Computational Minibinder Variants Against a Bacterial DUF3850 Domain-Containing Protein

The target is a DUF3850 domain-containing protein from Bacteria; the sequence shown may be one domain of it.

Target sequence: MRQHHDLKSIPDHFQPSTEGRKTFEIRKDDRNFQVGDTVTLHEYCYDYYTGRQVSGRISYIDRFAQQEGYVVFALEWIGMWIVQ

Starting minibinder sequence: SNIVVTKEQLREAYRQILPLLRELNEDYAREFRAIMNGDEKSVENPTPEQKRRVRQLFRRIQLAAIAAKDPEVDKKVRKISKHLKLILEAKVQ

A model of the two together, with the target as the first chain:
């Protein structure tokens, strides 16, 4: 069954994702990320959400050259939203 | 978050936010007051539109704080964030 993940993203990393320039995330794999999973990034700083979010689907996952316990996964962006 | 508070705690959050906003930029405080109709009772049950405008305002404050690279600004913005979480997300007892 496909999983969905809600992740926080700081503005400096979030903005390039909204622009389509950043199509990957590097994360600790404590969530068992898999190809086909959906991800929503929630822009977050100073201990609160800004209200912007962007969603995508994981298209590729790799552990090559990463610190132990970390993965890099590629995302195909679906769209961006502003909640509320 | 499952934050539960009293109406007075929400009004106190409103009163605490305004001076912090003024210290950063008087325009922020004016805008926040305008969103809340100049009435602390508005924070007891803000409308979805009021919440959206507050989030938009706070996002501008967050970005300005990042650009400022000033630990004292960081501290103030984190204090503002704490009170805003109550106004935006808490449920009234």
């Amino acid at each position: 069954m496909r999983q969905h993940h809600d992740l926080k993203s700081i503005p400096d990393h979030f903005q390039p994702s909204t622009e389509g320039r950043k199509t990957f995330e590097i994360r600790k794999d404590d969530r068992n990320f898999q190809v086909g999973d959906t991800v929503t990034l929630h822009e977050y700083c100073y201990d609160y959400y800004t209200g912007r979010q962007v969603s995508g689907r994981i298209s590729y996952i790799d552990r090559f050259a990463q610190q132990e316990g970390y993965v890099v996964f590629a995302l195909e962006w679906i769209g961006m939203w502003i909640v509320q | 978050s499952n934050i539960v508070v009293t109406k007075e705690q929400l009004r106190e959050a409103y009163r605490q936010i305004l001076p912090l906003l003024r210290e950063l930029n008087e325009d922020y405080a004016r805008e926040f007051r305008a969103i809340m109709n100049g009435d602390e009772k508005s924070v007891e049950n803000p409308t979805p539109e009021q919440k959206r405008r507050v989030r938009q305002l706070f996002r501008r404050i967050q970005l300005a704080a990042i650009a400022a690279k000033d630990p004292e600004v960081d501290k103030k913005v984190r204090k503002i964030s704490k009170h805003l979480k109550l106004i935006l997300e808490a449920k009234v007892q």

Every structure and every binding outcome below is a computed prediction from modelled complexes of target and binder, not a measurement.

1. The starting design serves as the first working design, and the first variant carries three mutations: K51A, Q62D and V77E. K51, on binder helix 4, has no steady contact with the target. Q62, also on helix 4, hydrogen-bonds to the backbone of target C45 and Y48 and rests against C45 and Y46. V77, on helix 5, lies against target Y46. Our model estimated that K51A, Q62D and V77E together diminished binding. The variant's placement is not modelled with confidence, so its new contacts cannot be read. One plausible factor is the charge that V77E sets where a nonpolar side chain met the Y46 ring, but the three mutations are not separated. The working design stays as it was.

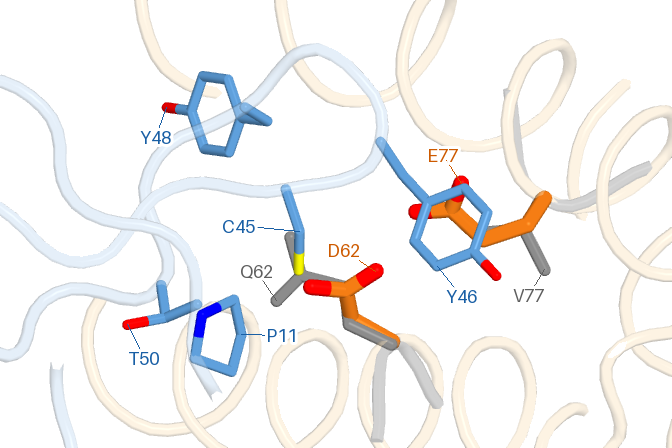
Close-up of Q62D and V77E, with the old side chains gray, the new ones orange and target residues P11, C45, Y46, Y48 and T50 blue; the variant is laid onto the earlier design's pose. Dashes in these pictures mark polar contacts in a single prediction; only those that persist from model to model count as bonds in the text.

2. The next variant combines R55D, K85I and L88V. R55, on helix 4, makes only slight contact with target Y48, T50, V83 and Q84. K85, on helix 5, hydrogen-bonds to the backbone of D47 and lies along D47 and Y48. L88, further along helix 5, rests against Y48. The combination R55D, K85I and L88V is predicted to make binding weaker. No reliable arrangement emerges for the new side chains. Isoleucine cannot form the side-chain hydrogen bond that K85 made, which may contribute, though the result belongs to all three mutations. None is kept.

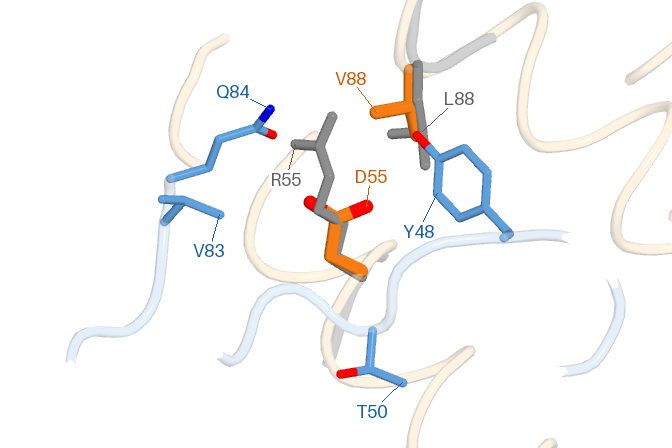
Close-up of R55D and L88V with target residues Y48, T50, V83 and Q84, the variant laid onto the earlier design's pose.

3. Three helix 5 residues change here: D74Q, V77Y and R78E. D74 hydrogen-bonds to target Y46 and lies against it, V77 touches the same tyrosine, and R78 contacts Y46 while forming a salt bridge with target D47. Predicted affinity after D74Q, V77Y and R78E stands below that of the working design. The model gives no dependable view of the new contacts. R78E replaces a positive charge with a negative one near the acidic D47, so repulsion is a likely contributor, but the shares of the other two mutations remain unknown. The working design is unchanged.

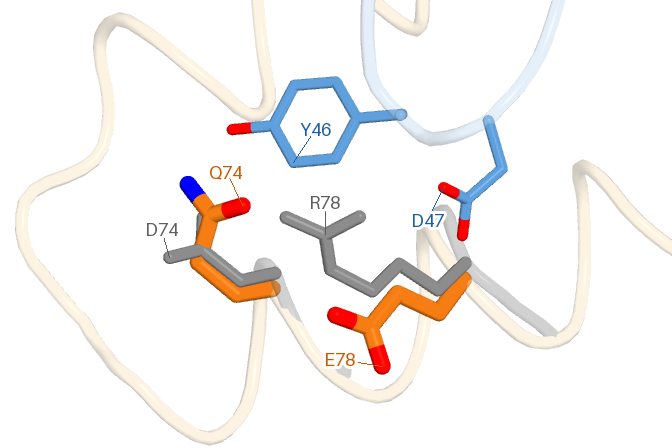
Close-up of D74Q and R78E with target residues Y46 and D47, the variant laid onto the earlier design's pose.

4. This variant carries Q62L, I66E and L88W. In the working design, Q62 hydrogen-bonds to the backbone of target C45 and Y48 and touches C45 and Y46. I66, on helix 4, sits against target P11 and Y46, and L88 on helix 5 covers part of Y48. The predicted grip of the Q62L, I66E and L88W variant on the target loosens. Its pose is too uncertain to show what the new residues do. I66E places a charge where a nonpolar side chain met P11 and Y46, a probable cost; the test does not reveal whether Q62L or L88W helps or harms by itself. All three are dropped.

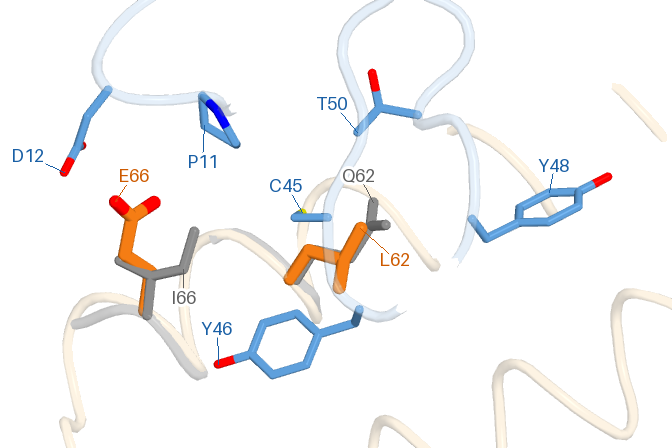
Close-up of Q62L and I66E with target residues P11, D12, C45, Y46, Y48 and T50, the variant laid onto the earlier design's pose.

5. K85W is a single mutation on helix 5. K85 hydrogen-bonds to the backbone of target D47 and lies along D47 and Y48. For the mutation K85W, the predicted binding call is weakened relative to the working design. The model does not settle on a trustworthy position for W85. Tryptophan offers a large aromatic surface but lacks lysine's positive charge, and that loss beside acidic D47 may outweigh any added contact with Y48. K85 remains in the working design.

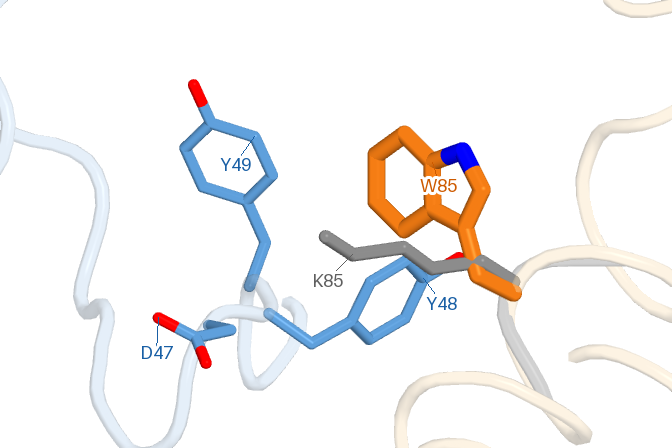
Close-up of K85W with target residues D47, Y48 and Y49, the variant laid onto the earlier design's pose.

6. R55E, Q62K and K85G are combined next. R55 has slight contact with target Y48, T50, V83 and Q84. Q62 hydrogen-bonds to the backbone of C45 and Y48, and K85 does so to the backbone of D47, while also touching D47 and Y48. Our model estimated that R55E, Q62K and K85G together diminished binding. The new contacts are unresolved. Glycine has no side chain with which to replace K85's interactions, which probably matters, but the combination cannot assign the loss to one position. The working design carries on without these mutations.

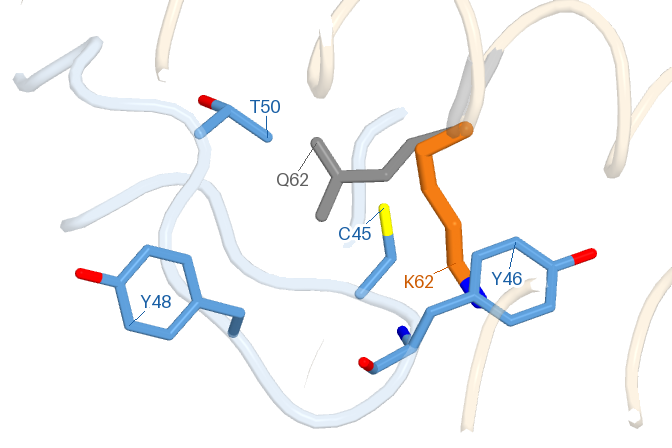
Close-up of Q62K with target residues C45, Y46, Y48 and T50, the variant laid onto the earlier design's pose.

7. R78Y is tested alone. R78, on helix 5, lies against target Y46 and forms a salt bridge with D47. R78Y is predicted to make binding weaker. Where Y78 ends up cannot be stated with confidence. Tyrosine can offer an aromatic ring to Y46, but it has no positive charge to pair with D47, and the loss of that salt bridge is a reasonable explanation. R78 is retained.

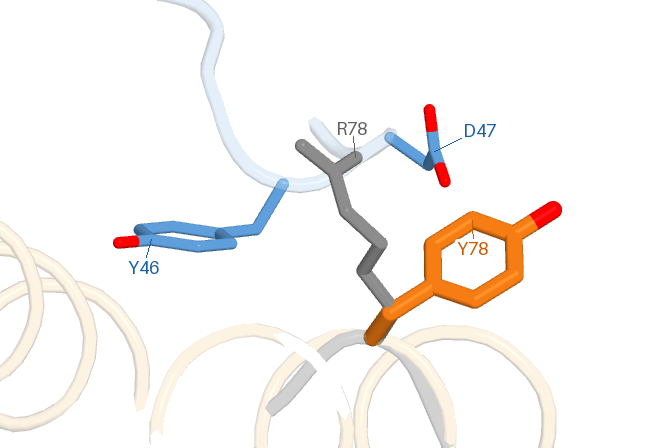
Close-up of R78Y with target residues Y46 and D47, the variant laid onto the earlier design's pose.

8. S81V changes a small polar residue on helix 5 to a nonpolar one. S81 hydrogen-bonds to the backbone of target Y46. Predicted affinity after S81V stands about level with that of the working design. V81 now rests against target Y48, and the hydrogen bond to Y46 is absent. The gain of nonpolar contact may roughly offset the lost polar one. The mutation is not carried forward, so S81 stays.

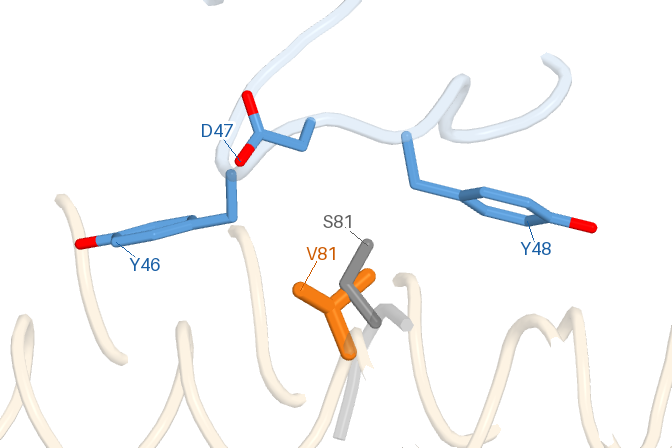
Close-up of S81V with target residues Y46, D47 and Y48.

9. E89N is a single mutation near the end of helix 5. E89 hydrogen-bonds to target Y48 and lies against the same residue. The predicted grip of the E89N variant on the target loosens. The model leaves the contacts of N89 unclear. Asparagine is polar too, but it is shorter and uncharged, so it may not replace glutamate's interaction with Y48. The working design keeps E89.

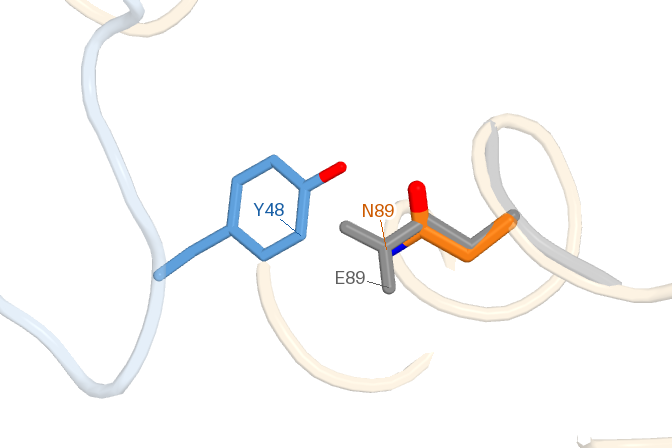
Close-up of E89N with target residue Y48, the variant laid onto the earlier design's pose.

10. V77Y now appears without other mutations. V77, on helix 5, places a compact nonpolar side chain against target Y46. For the mutation V77Y, the predicted binding call is weakened relative to the working design. No firm set of contacts can be given for Y77. Tyrosine is much bulkier than valine, so crowding near Y46 is a plausible cause. This variant shows that V77Y is unfavorable by itself in the model, which the earlier triple could not establish. V77 is kept.

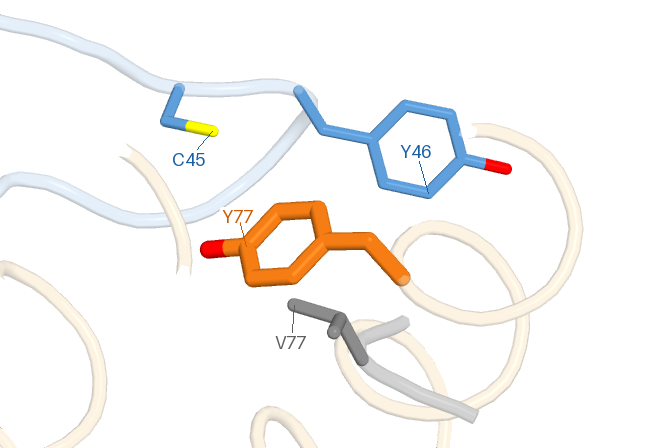
Close-up of V77Y with target residues C45 and Y46.

11. A65P alters helix 4, where the small A65 side chain lies against target Y46. Our model estimated that A65P diminished binding. The resulting interface is not defined well enough to describe. Proline is poorly suited to the interior of a helix, so a disturbance to helix 4 is the likely problem, rather than a simple change in contact with Y46. The working design retains A65.

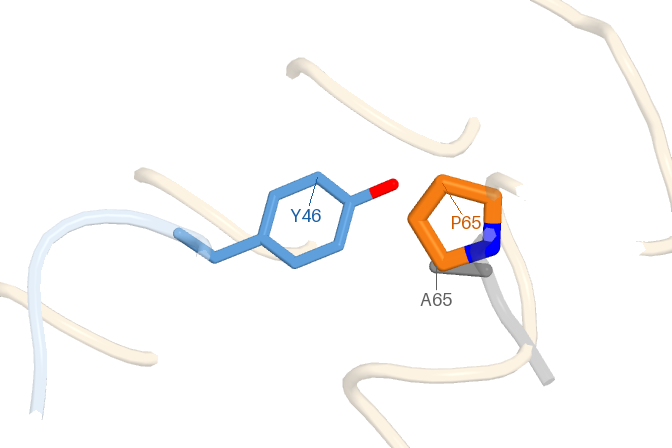
Close-up of A65P with target residue Y46, the variant laid onto the earlier design's pose.

12. K51E reverses the charge of a helix 4 residue that has no steady contact with the target. K51E is predicted to make binding weaker. The model offers no dependable contacts for E51 either. Because K51 touches nothing steadily beforehand, the contacts do not explain this result. K51 stays in place.

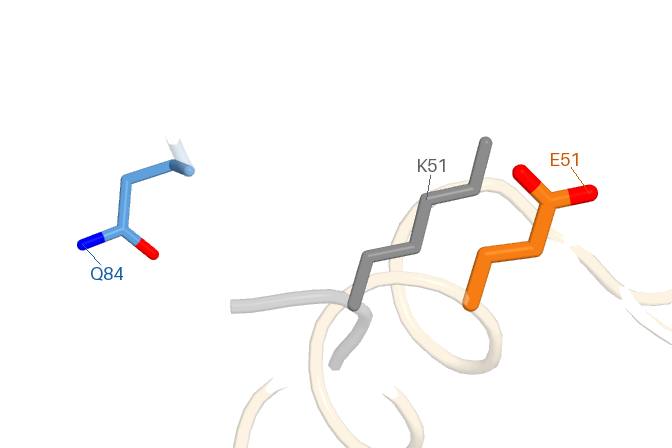
Close-up of K51E with target residue Q84.

13. R59E reverses another charge on helix 4. R59 forms a salt bridge with target E43 and lies against T50 and R52, although its positive charge is also close to that of R52. Predicted affinity after R59E stands below that of the working design. The new arrangement remains uncertain. Glutamate cannot form the salt bridge with E43 and would bring two negative charges together there, a likely penalty even though it removes the like charge near R52. R59 is retained.

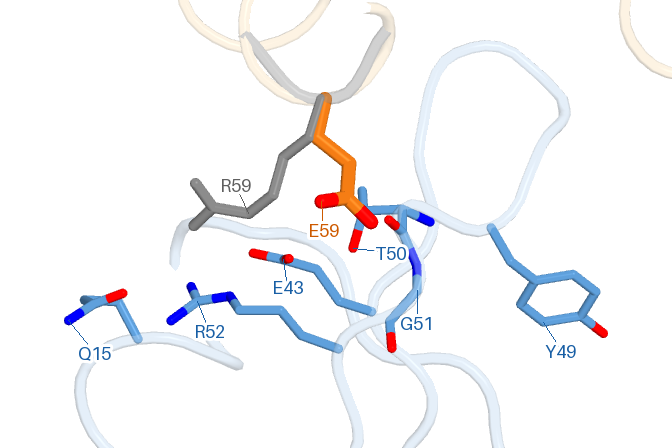
Close-up of R59E with target residues Q15, E43, Y49, T50, G51 and R52, the variant laid onto the earlier design's pose.

14. K85R, L88R and E89F change three helix 5 positions together. K85 hydrogen-bonds to the backbone of target D47 and touches D47 and Y48; L88 rests against Y48; E89 hydrogen-bonds to Y48 and contacts it. The predicted grip of the K85R, L88R and E89F variant on the target loosens. Its new contacts cannot be read reliably. L88R puts a charge in place of a nonpolar side chain beside Y48, which may be costly. K85R keeps the positive charge, but its own effect is hidden by the other two mutations. None is adopted.

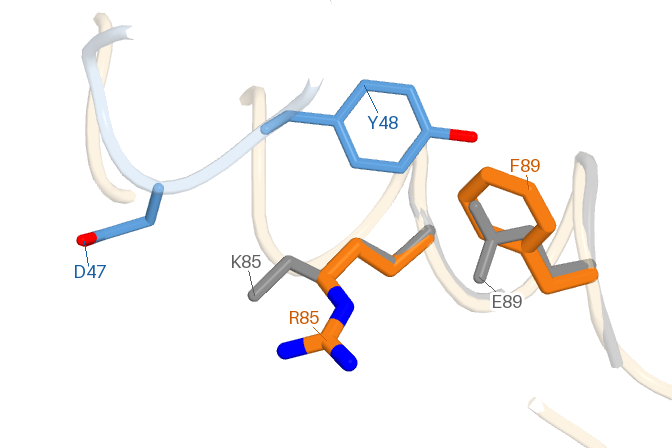
Close-up of K85R and E89F with target residues D47 and Y48, the variant laid onto the earlier design's pose.

15. This variant combines Q16E, R53K and Q62M. Q16, on helix 1, and R53, on helix 4, have no steady target contact. Q62 hydrogen-bonds to the backbone of target C45 and Y48 and lies against C45 and Y46. For the mutations Q16E, R53K and Q62M, the predicted binding call is greatly improved relative to the working design. M62 contacts target Y46, Y48 and T50, while E16 and K53 still touch nothing steadily. Elsewhere, F58 gains contact with Y46, L63 with R52, and R59 a hydrogen bond to the backbone of Q84; R59's closeness to the like-charged R52 disappears. K85 loses its hydrogen bond to the D47 backbone and its side-chain contact with Y48. Methionine's long nonpolar side chain suits the two tyrosines, a likely contributor, but the mutations were not tested separately. All three enter the working design.

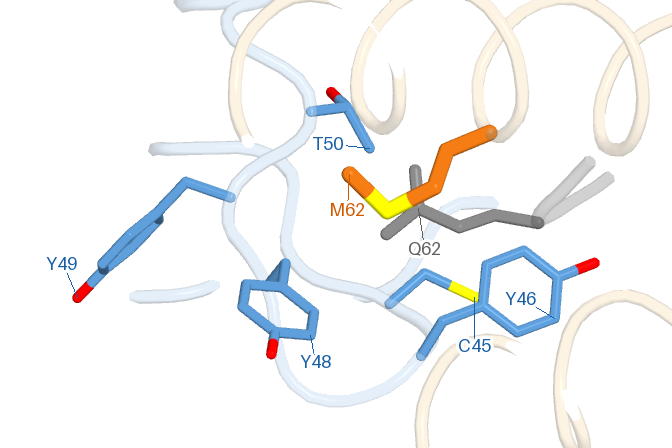
Close-up of Q62M with target residues C45, Y46, Y48, Y49 and T50.

16. R78W is made on this updated working design, where R78 lies against target Y46 but no longer shows a salt bridge with D47. Our model estimated that R78W boosted binding, a plain improvement. W78 contacts both Y46 and D47, while F58 loses its contact with Y46. Tryptophan's broad aromatic surface probably suits Y46, with less to give up now that the salt bridge is absent. The earlier R78Y was tested in a different background, so the two aromatic residues are not directly compared. R78W joins Q16E, R53K and Q62M in the working design.

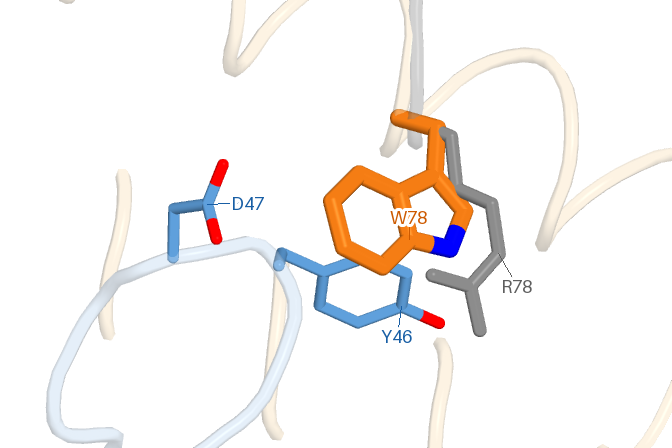
Close-up of R78W with target residues Y46 and D47.

17. F58M replaces an aromatic residue on helix 4. F58 lies against target Y48. F58M is predicted to make binding much weaker. M58 still contacts Y48, and K85 gains a salt bridge with D47, but other contacts disappear: L63 with R52, S81 with Y48, and the hydrogen bond from K85's backbone to Y48. Methionine is nonpolar but not aromatic, so losing the ring may weaken the match to Y48. F58 is kept.

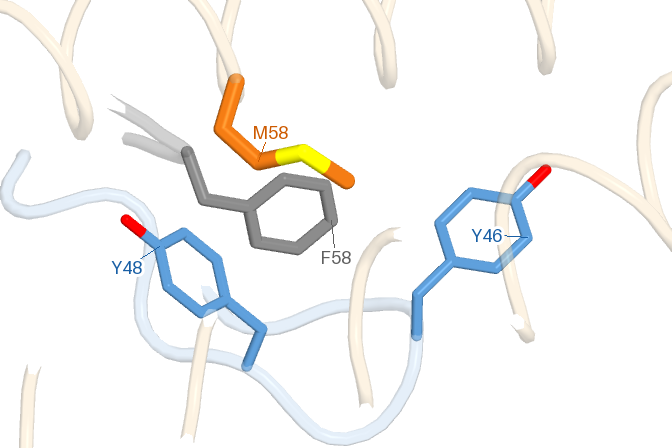
Close-up of F58M with target residues Y46 and Y48.

18. R59E is tested again, now in the improved background. Here R59 lies against target T50 and hydrogen-bonds to the backbone of Q84. Predicted affinity after R59E stands far below that of the working design. The binder adopts a different pose, in which E59 has only slight contact with target W81. Reversing the charge likely removes interactions that helped hold the earlier pose. R59 remains.

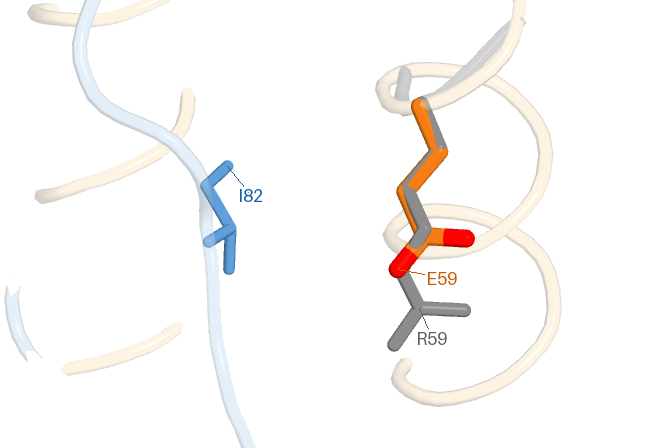
Close-up of R59E with target residue I82, the old binder laid onto the new pose.

The best design overall is therefore the starting design with Q16E, R53K, Q62M and R78W. Its predicted binding is far better than that of the start, and its interface is modelled with confidence.

Final minibinder sequence: SNIVVTKEQLREAYREILPLLRELNEDYAREFRAIMNGDEKSVENPTPEQKRKVRQLFRRIMLAAIAAKDPEVDKKVWKISKHLKLILEAKVQ

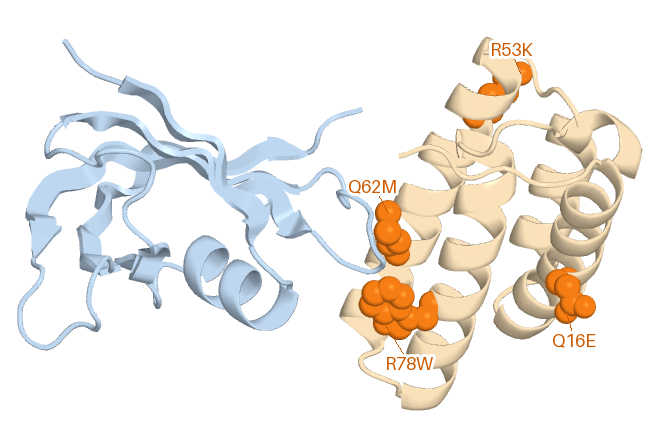
The whole final complex, with the target pale blue, the binder pale orange and the side chains that differ from the start shown as orange spheres.

The predictions favor a binder that surrounds target Y46 and Y48 with nonpolar and aromatic side chains from helices 4 and 5, and adds polar contacts around them. F58 meets Y48, and an aromatic ring is favored there over methionine. M62 spans Y46, Y48 and T50; a long nonpolar side chain appears suitable, although its benefit was seen only alongside Q16E and R53K. W78 covers Y46 and D47, and tryptophan is favored there in the improved background. V77 should stay compact and nonpolar, since tyrosine alone is predicted to weaken binding. A65 suits a small residue that preserves the helix, not proline.

At the polar positions, R59 calls for a positive charge: glutamate is unfavorable in both backgrounds. K85 is best left as lysine, with tryptophan unfavorable alone and isoleucine, glycine and arginine tested only in losing combinations. D74 hydrogen-bonds to Y46, but its replacement was never isolated. S81 tolerates valine in the starting background. E89 contacts Y48 in the starting design, where asparagine alone is unfavorable, although E89 is not among the final interface contacts.

L88 against Y48, I66 against P11 and L63 against R52 complete the interface. Charged replacements at L88 and I66 appear only in weakened combinations, so avoiding them is sensible but not proven. K51 deserves caution too: glutamate there is predicted to weaken binding for reasons the contacts do not show.